The target was a glycosyltransferase from Escherichia coli, possibly a single domain of it.

Target sequence: MCKAKVLAIIVTYNPEIIRLTECINSLAPQVERVILVDNGSNNSHLIKNIIINNLEIILLSENKGIAFAQNHGVTVSYTHLRAHETSRTESR

Starting nanobody, numbered sequentially along the chain: DVQLVESGGGLVQAGGSLRVSCAASGRTSSIYAMGWFRQAPGKEREFVAAIVLSRGTTYYADSVKGRFTISRDSAKNTVYLQMNSLKPEDTAVYYCAATREGRAVLVPYEEYYDYWGQGTQVTVSS

Modelled complex:
């Protein structure tokens, strides 16, 4: 018997780390997996300090736009997505 | 619930080594990560090291990288901090801390840790 899996995709660019952690904390218990795609942030090393057992972090080497990052997250998921969630905290 | 008990603190000369331990008891299956913070007199408590019990992934403060090693026992309810090349500035009370499963944690930030031990004194003489 298969269950439908729900996952969330978060795209980040220079996020405020504490706010990102709290966003993930609110979201992660509600989904099977969170895929965080970081779109080339300057603070990507701090993003790696966020831990929860159903989080995957993908660090892109440069900002490739939100659509690319969202699609990349979908490809990595290997599951059928029911919803997309985009979080962008930047000052460009 | 979860109780954390530190042991192994003491007095050691600069350049020396010391190993502190933290044993978790109670509902230990709910623990996700365990780690160490320290507080020197007159200073704020600061992150030292942490380990994710299930995966073995480790995190270190820059001030201790290369000198301190965190590890866990096979039962994953005791963690150890091996402290080598100790300096007088390592003098502090060392607190064991643990996080629960089920919520996101920002590893170096003490406000994300749910359980705390009473601390063990480490004194490094020059």
């Amino acid at each position: 018997m298969c269950k439908a899996k729900v996952l969330a995709i978060i795209v980040t660019y220079n996020p405020e780390i504490i706010r990102l952690t709290e966003c993930i904390n609110s979201l992660a218990p509600q989904v099977e997996r969170v895929i965080l795609v970081d779109n080339g942030s300057n603070n990507s090393h701090l993003i790696k300090n966020i831990i929860i057992n159903n989080l995957e972090i993908i660090l892109l080497s440069e900002n490739k736009g939100i659509a690319f990052a969202q699609n990349h997250g979908v490809t990595v998921s290997y599951t059928h997505l029911r919803a997309h969630e985009t979080s962008r905290t930047e000052s460009r | 619930d979860v109780q954390l008990v530190e042991s192994g603190g003491g007095l050691v000369q600069a350049g020396g080594s010391l190993r502190v331990s933290c044993a978790a008891s109670g509902r230990t299956s709910s623990i996700y990560a365990m780690g160490w913070f320290r507080q020197a007199p007159g200073k704020e408590r600061e992150f030292v090291a942490a380990i994710v019990l299930s995966r073995g992934t480790t995190y270190y403060a820059d001030s201790v990288k290369g000198r301190f090693t965190i590890s866990r026992d096979s039962a994953k309810n005791t963690v150890y901090l091996q402290m080598n090349s100790l300096k007088p500035e390592d003098t502090a009370v060392y607190y064991c801390a643990a996080t629960r499963e089920g919520r996101a944690v920002l590893v170096p930030y003490e406000e994300y840790y749910d359980y705390w031990g009473q601390g063990t004194q480490v004194t490094v003489s020059s």

All structures and mutational effects described here were inferred by computation, and none was measured.

In the first trial, with L106P and P108D in the binder's CDR3, predicted binding appeared greatly diminished relative to the starting design. L106 had rested against target I17, T21 and N49, and P108 against N49. The variant could not be placed reliably on the target, so its contacts offered no explanation. The starting design remained the reference, the best design so far.

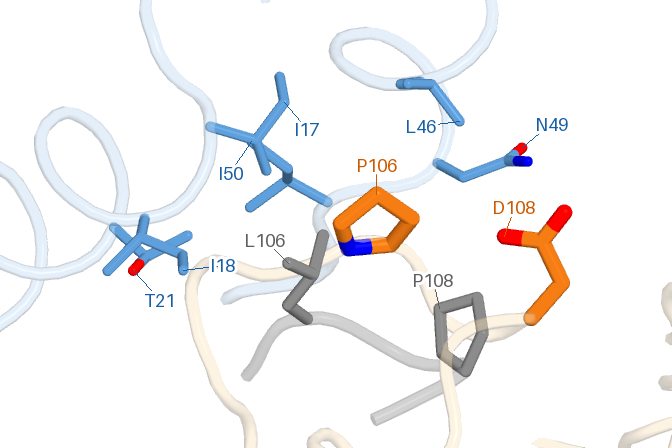
L106P and P108D near target I17, T21 and N49, with old side chains in gray, new ones in orange and target residues in blue. Dashes in these pictures mark polar contacts in a single prediction; only those that persist from model to model count as bonds in the text.

Carrying V52I in CDR2 and V107L in CDR3, the binder was predicted to be severely impaired in trial 2. Binder V52 had only grazed target I51, whereas V107 had touched N49 and I51 and formed a backbone-to-backbone hydrogen bond with N49. Both mutations were conservative, and without a dependable model of the complex the loss went unexplained. Neither was kept.

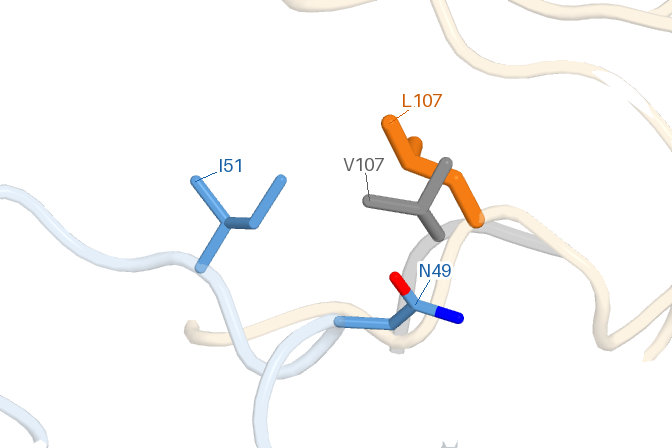
V107L beside target N49 and I51.

In trial 3, the CDR3 mutations E101P, L106P and V107L were computed to raise affinity. Position 101 gave up its hydrogen bond to target N53. P106 still covered target I17 and T21 but left N49, and L107 kept the backbone bond to N49 and the contact with I51. Binder Y59 gained contact with N49 and Y109 with I17, while A104 and V105 lost some packing and Y112 lost its hydrogen bond to target E22. The prolines may have stiffened the loop in a favorable shape, although L106P and V107L had each featured in a poorer variant, and no mutation could be credited alone. This design became the reference.

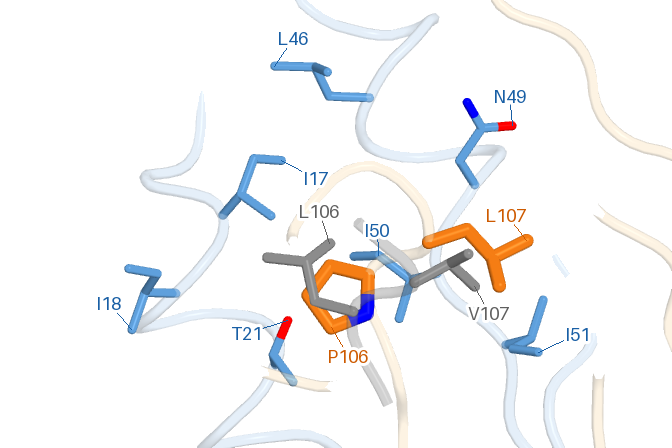
L106P and V107L with target I17, T21, N49 and I51.

In the presence of R103K, V105P and P106L, modelled binding fell sharply in trial 4, and the reference stood. Binder R103 had been peripheral and P106 had lain against target I17 and T21, while V105 had shared a backbone hydrogen bond with target I51. No reliable complex emerged. Proline lacks an amide hydrogen and may have disrupted that backbone pairing.

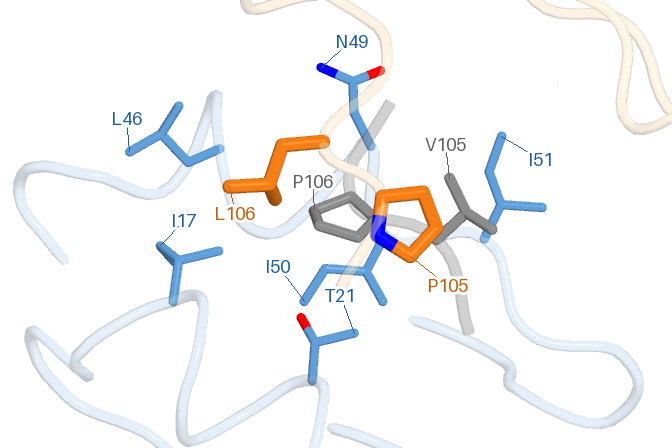
P106L and V105P near target I17, T21, N49 and I51.

With Y59M, A104W and Y112L, the trial 5 binder was predicted to bind far less well and was discarded. Binder Y59, in CDR2, had contacted target N49 and I51, and Y112 had met T21. A104 had nestled against target I24 and I52, its backbone hydrogen-bonded to N25. The variant's placement was uncertain, but tryptophan was plausibly too large for that site.

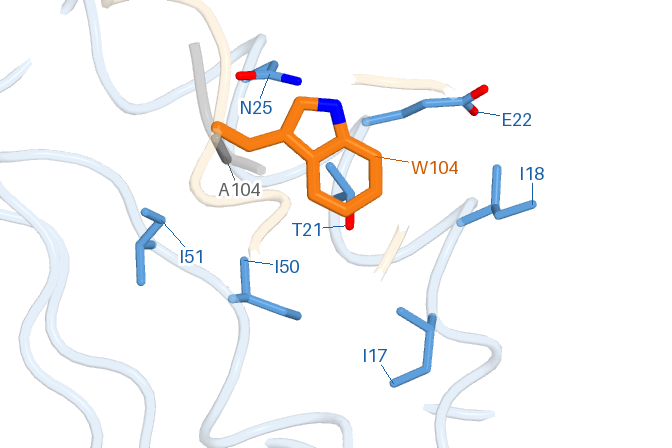
A104W near target T21, N25 and I51, with the variant laid onto the earlier design's pose.

In trial 6, Y59A, V105I and L107I were expected to lower affinity and were not adopted. Both binder isoleucines preserved the backbone bonds to target I51 and N49, and I107 still touched I51. A59, however, only brushed N49 and no longer reached I51. Removal of the aromatic ring was therefore the likeliest cause, though it was not tested alone.

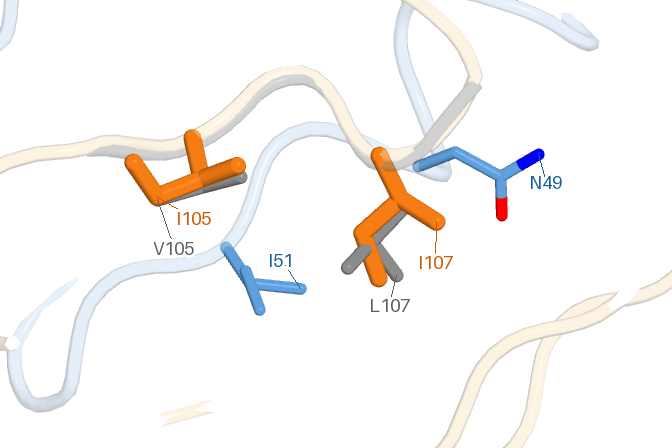
V105I and L107I beside target N49 and I51.

With R103Y, P106I and Y109S present in trial 7, predicted binding appeared much weaker, leaving the reference unchanged. Binder R103 had skimmed target N25, I51 and I52, while P106 and Y109 together had covered helix residues I17, I18 and T21. The complex could not be modelled with confidence. A small, polar serine would probably shield those isoleucines poorly.

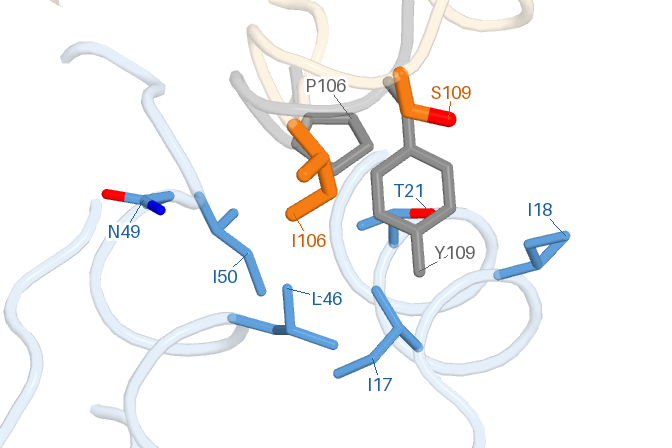
P106I and Y109S near target I17, I18 and T21.

Carrying T99I and P108D in CDR3, the trial 8 binder was improved in predicted binding. Position 99 made no stable target contact before or after. P108 had leaned on target L46 and N49; D108 retained L46 and formed a hydrogen bond with N49, whose amide suits a carboxylate partner. Binder framework residue Y60 also gained a backbone hydrogen bond to target K48. These bonds may explain the gain, although an indirect effect of T99I was not excluded. P108D had fared differently in trial 1, suggesting a dependence on its neighbors. This design became the reference.

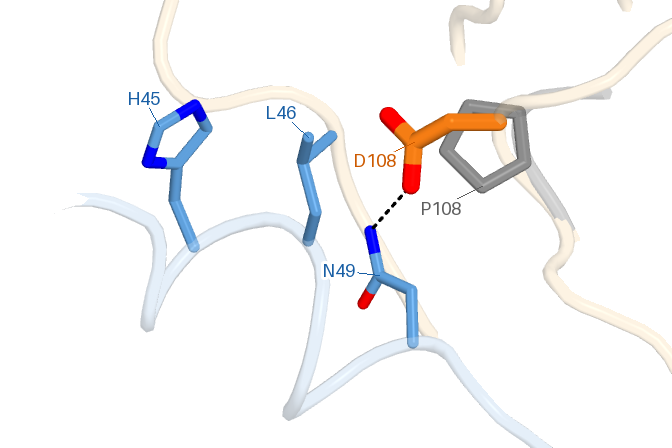
P108D with target H45, L46 and N49.

In trial 9, A104L and P106Y were computed to reduce affinity substantially and were rejected. The binder's alanine had fitted against target I24 and I52, and its proline against I17 and T21. No trustworthy binding mode was found, possibly because both mutations added bulk at close-fitting positions.

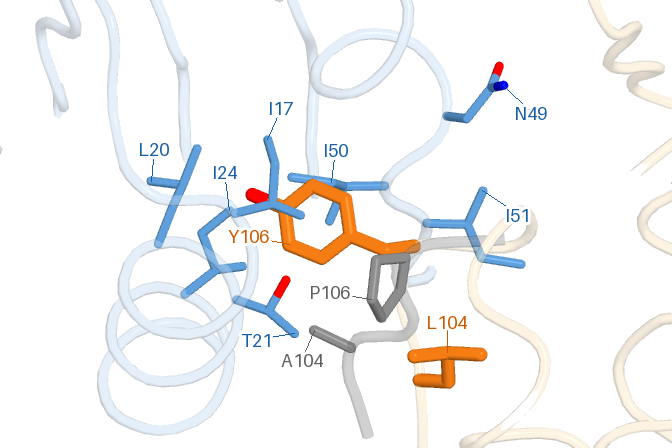
A104L and P106Y near target I17, T21 and I24, with the variant laid onto the earlier design's pose.

In the presence of R103Y and Y109S, modelled binding was again greatly diminished in trial 10, and the reference was retained. No reliable placement was obtained, so the pair was harmful even without the P106I of trial 7. Binder Y109 had covered target I17 and I18 whereas R103 was marginal, which made the serine the stronger suspect.

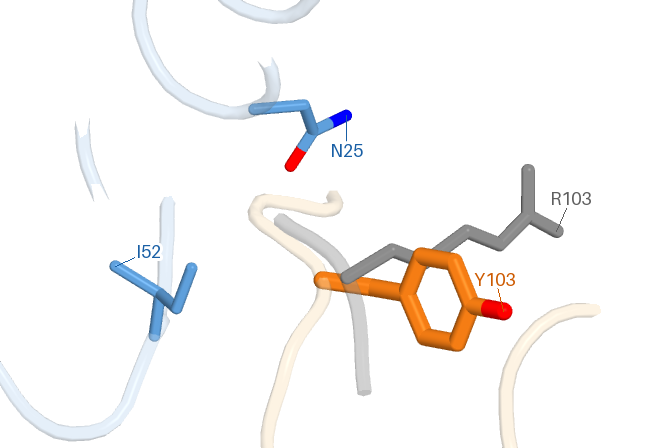
R103Y near target N25 and I52.

Bearing G102R and Y112Q, the trial 11 binder was predicted to be markedly impaired and was set aside. Binder G102 had no persistent target contact, and Y112 by now only skirted target I18 and T21. These contacts did not explain why the variant lacked a well-defined complex; either residue may have supported the shape of CDR3.

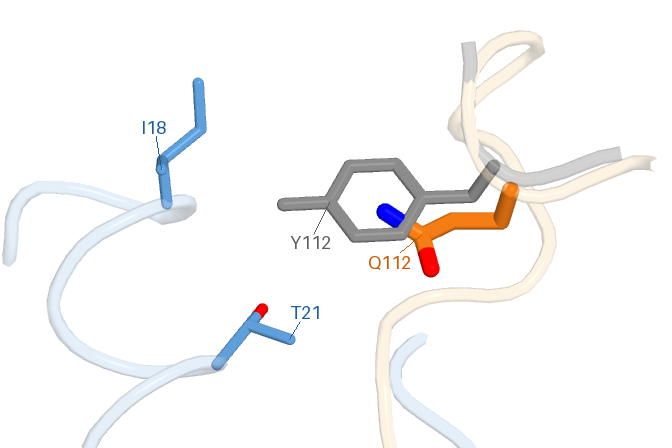
Y112Q near target I18 and T21, with the variant laid onto the earlier design's pose.

In trial 12, Y32F in CDR1, together with Y59L and Y109L, was expected to lower affinity considerably. Binder F32 kept the contact with target I51, but L59 lost I51 while retaining N49, and L109 scarcely reached I17 and I18. The bond from binder Y60 to K48 disappeared, L107 left N49, and D108 shifted its packing from L46 to N49. Leucine apparently could not match the reach of the rings at 59 and 109. The reference stood.

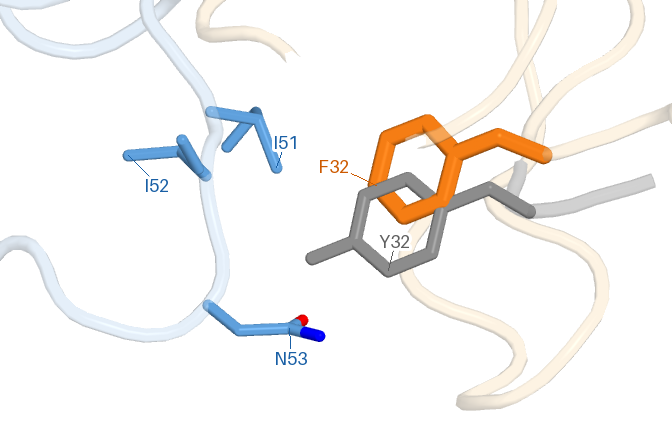
Y32F beside target I51, I52 and N53.

With R55K in CDR2 and A104V, predicted binding dropped steeply in trial 13, and neither was kept. Binder R55 had only grazed target N53, while A104 had sat against I24 and I52. The variant was not placed with confidence. Since R55K was conservative and peripheral, even valine may have been too bulky at 104.

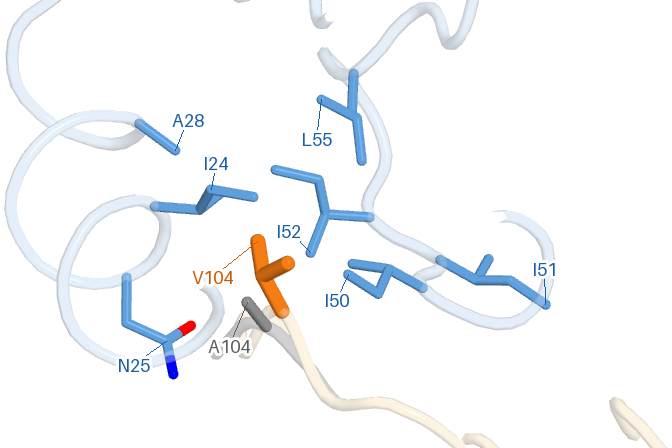
A104V among target I24, N25 and I52.

Carrying A104G, L107R and D108Y, the trial 14 binder was far poorer in computed binding and was dropped. No dependable complex was obtained. Glycine removed the methyl group that had faced target I24 and I52, arginine put a charge where leucine had met I51, and tyrosine replaced the carboxylate bonded to N49. Any of these could have been responsible.

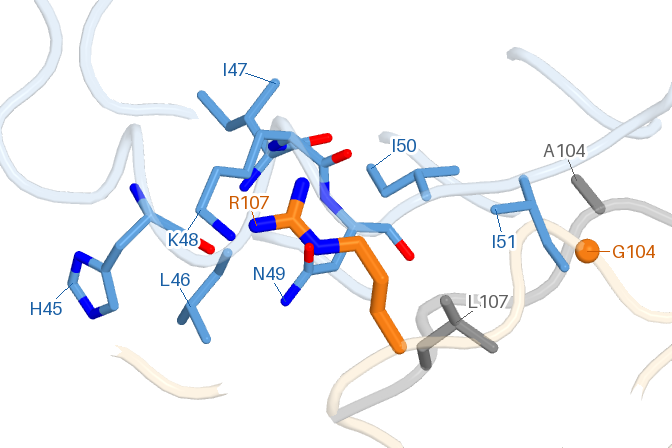
A104G and L107R near target N49 and I51, with the variant laid onto the earlier design's pose.

In trial 15, Y59I, A104N and D108Y were predicted to weaken affinity greatly, so the reference remained. The binder's position on the target was unresolved. The mutations removed the ring that had met target N49 and I51 and the aspartate bonded to N49, and introduced a larger, polar group beside I24 and I52, where it was probably a poor fit.

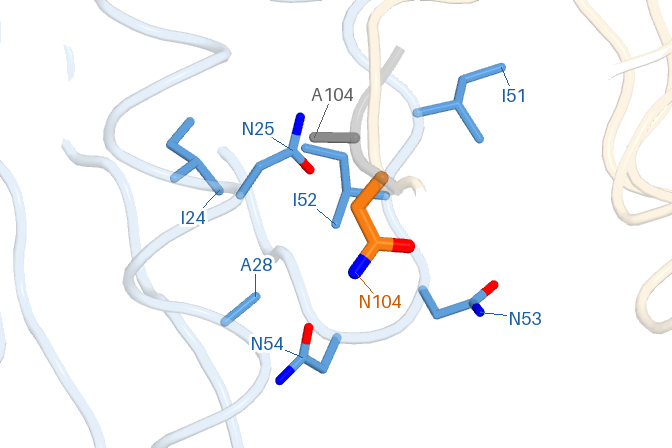
A104N among target I24, N25 and I52.

In the presence of Y59F, Y109F and Y112E, modelled binding appeared strongly diminished in trial 16. Binder F59 still contacted target N49 and I51, F109 still covered I17 and I18, and D108 added packing against N49. E112 grazed I18 but no longer T21. Such small differences did not account for the loss; the missing hydroxyls or the new negative charge near target E22 may have mattered. The variant was rejected.

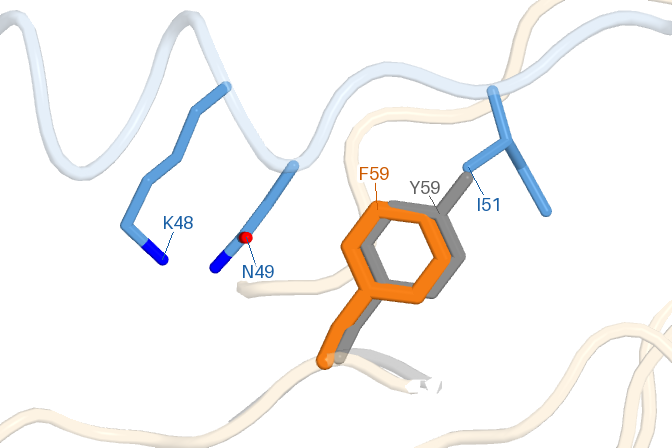
Y59F beside target K48, N49 and I51.

With V105Y, L107Y and Y112L, the trial 17 binder was predicted to be heavily impaired and was not retained. Binder V105 and L107 had supplied the backbone bonds to target I51 and N49, while Y112 had been at the edge of the interface. No convincing complex formed in the model, perhaps because the bulky rings kept the two backbones apart.

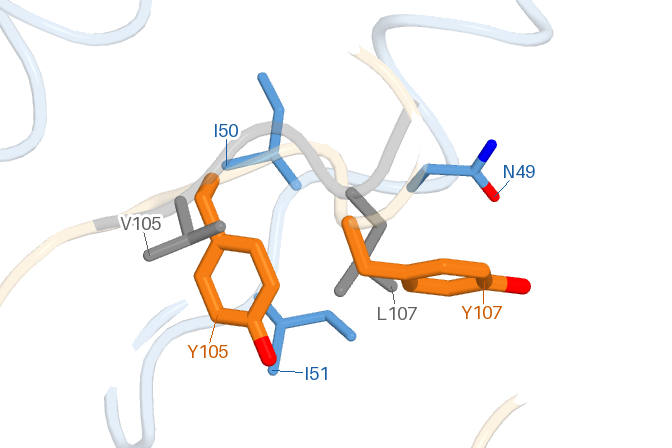
V105Y and L107Y near target N49, I50 and I51.

In trial 18, R103V and L107V were computed to lower affinity sharply. Both binder valines reproduced the previous contacts, including the backbone bond from 107 to target N49. However, binder Y60 lost its bond to K48, and D108 lost contact with L46. A subtle shift of the binder was possible, but could not be assigned to either mutation. The reference was unchanged.

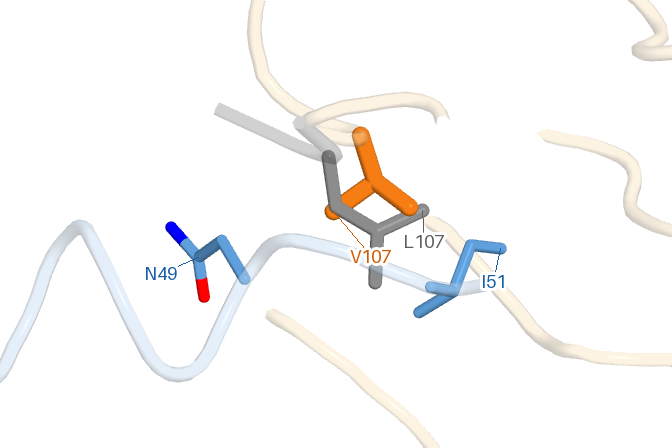
L107V beside target N49 and I51.

In the presence of P106L and L107F, predicted binding was much reduced in trial 19, and both were discarded. Binder P106 had lain against target I17 and T21, and L107 against N49 and I51. The variant had no reliable placement. Leucine at 106 had been accommodated in the starting design, so crowding by phenylalanine or a more flexible loop seemed likelier than size at 106 alone.

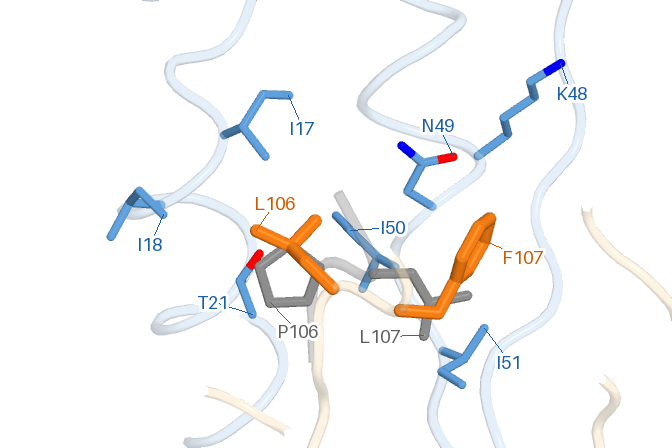
P106L and L107F near target I17, T21, N49 and I51.

The best design was that of trial 8, which carried T99I, E101P, L106P, V107L and P108D. It had a confidently modelled interface and was predicted to bind far better than the starting nanobody.

Final sequence: DVQLVESGGGLVQAGGSLRVSCAASGRTSSIYAMGWFRQAPGKEREFVAAIVLSRGTTYYADSVKGRFTISRDSAKNTVYLQMNSLKPEDTAVYYCAAIRPGRAVPLDYEEYYDYWGQGTQVTVSS

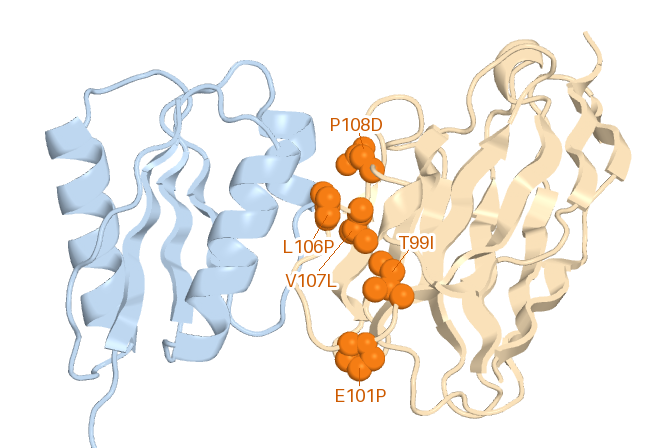
The whole final complex, with the target in pale blue, the binder in pale orange and side chains that differ from the start as orange spheres.

Overall, the predictions favored an interface carried by binder residues 104 to 109, whose backbone hydrogen-bonded to target N25, N49 and I51. The preferred side chains were a small alanine at 104 against target I24 and I52, aliphatic valine and leucine at 105 and 107 along N49 to I51, and a compact proline at 106 over I17 and T21. Aspartate at 108 provided a polar partner for N49. Tyrosines completed the surface, with binder Y109 over target I17 and I18, and Y32 and Y59 against I51.

The predictions disfavored variants with any replacement tried at 104, proline at 105, aromatic residues at 105 to 108, or arginine at 107. They also disfavored those that replaced Y59, Y109 or the peripheral R103 and Y112. Because every trial combined mutations, these preferences were inferences from combinations, and may depend on the surrounding loop.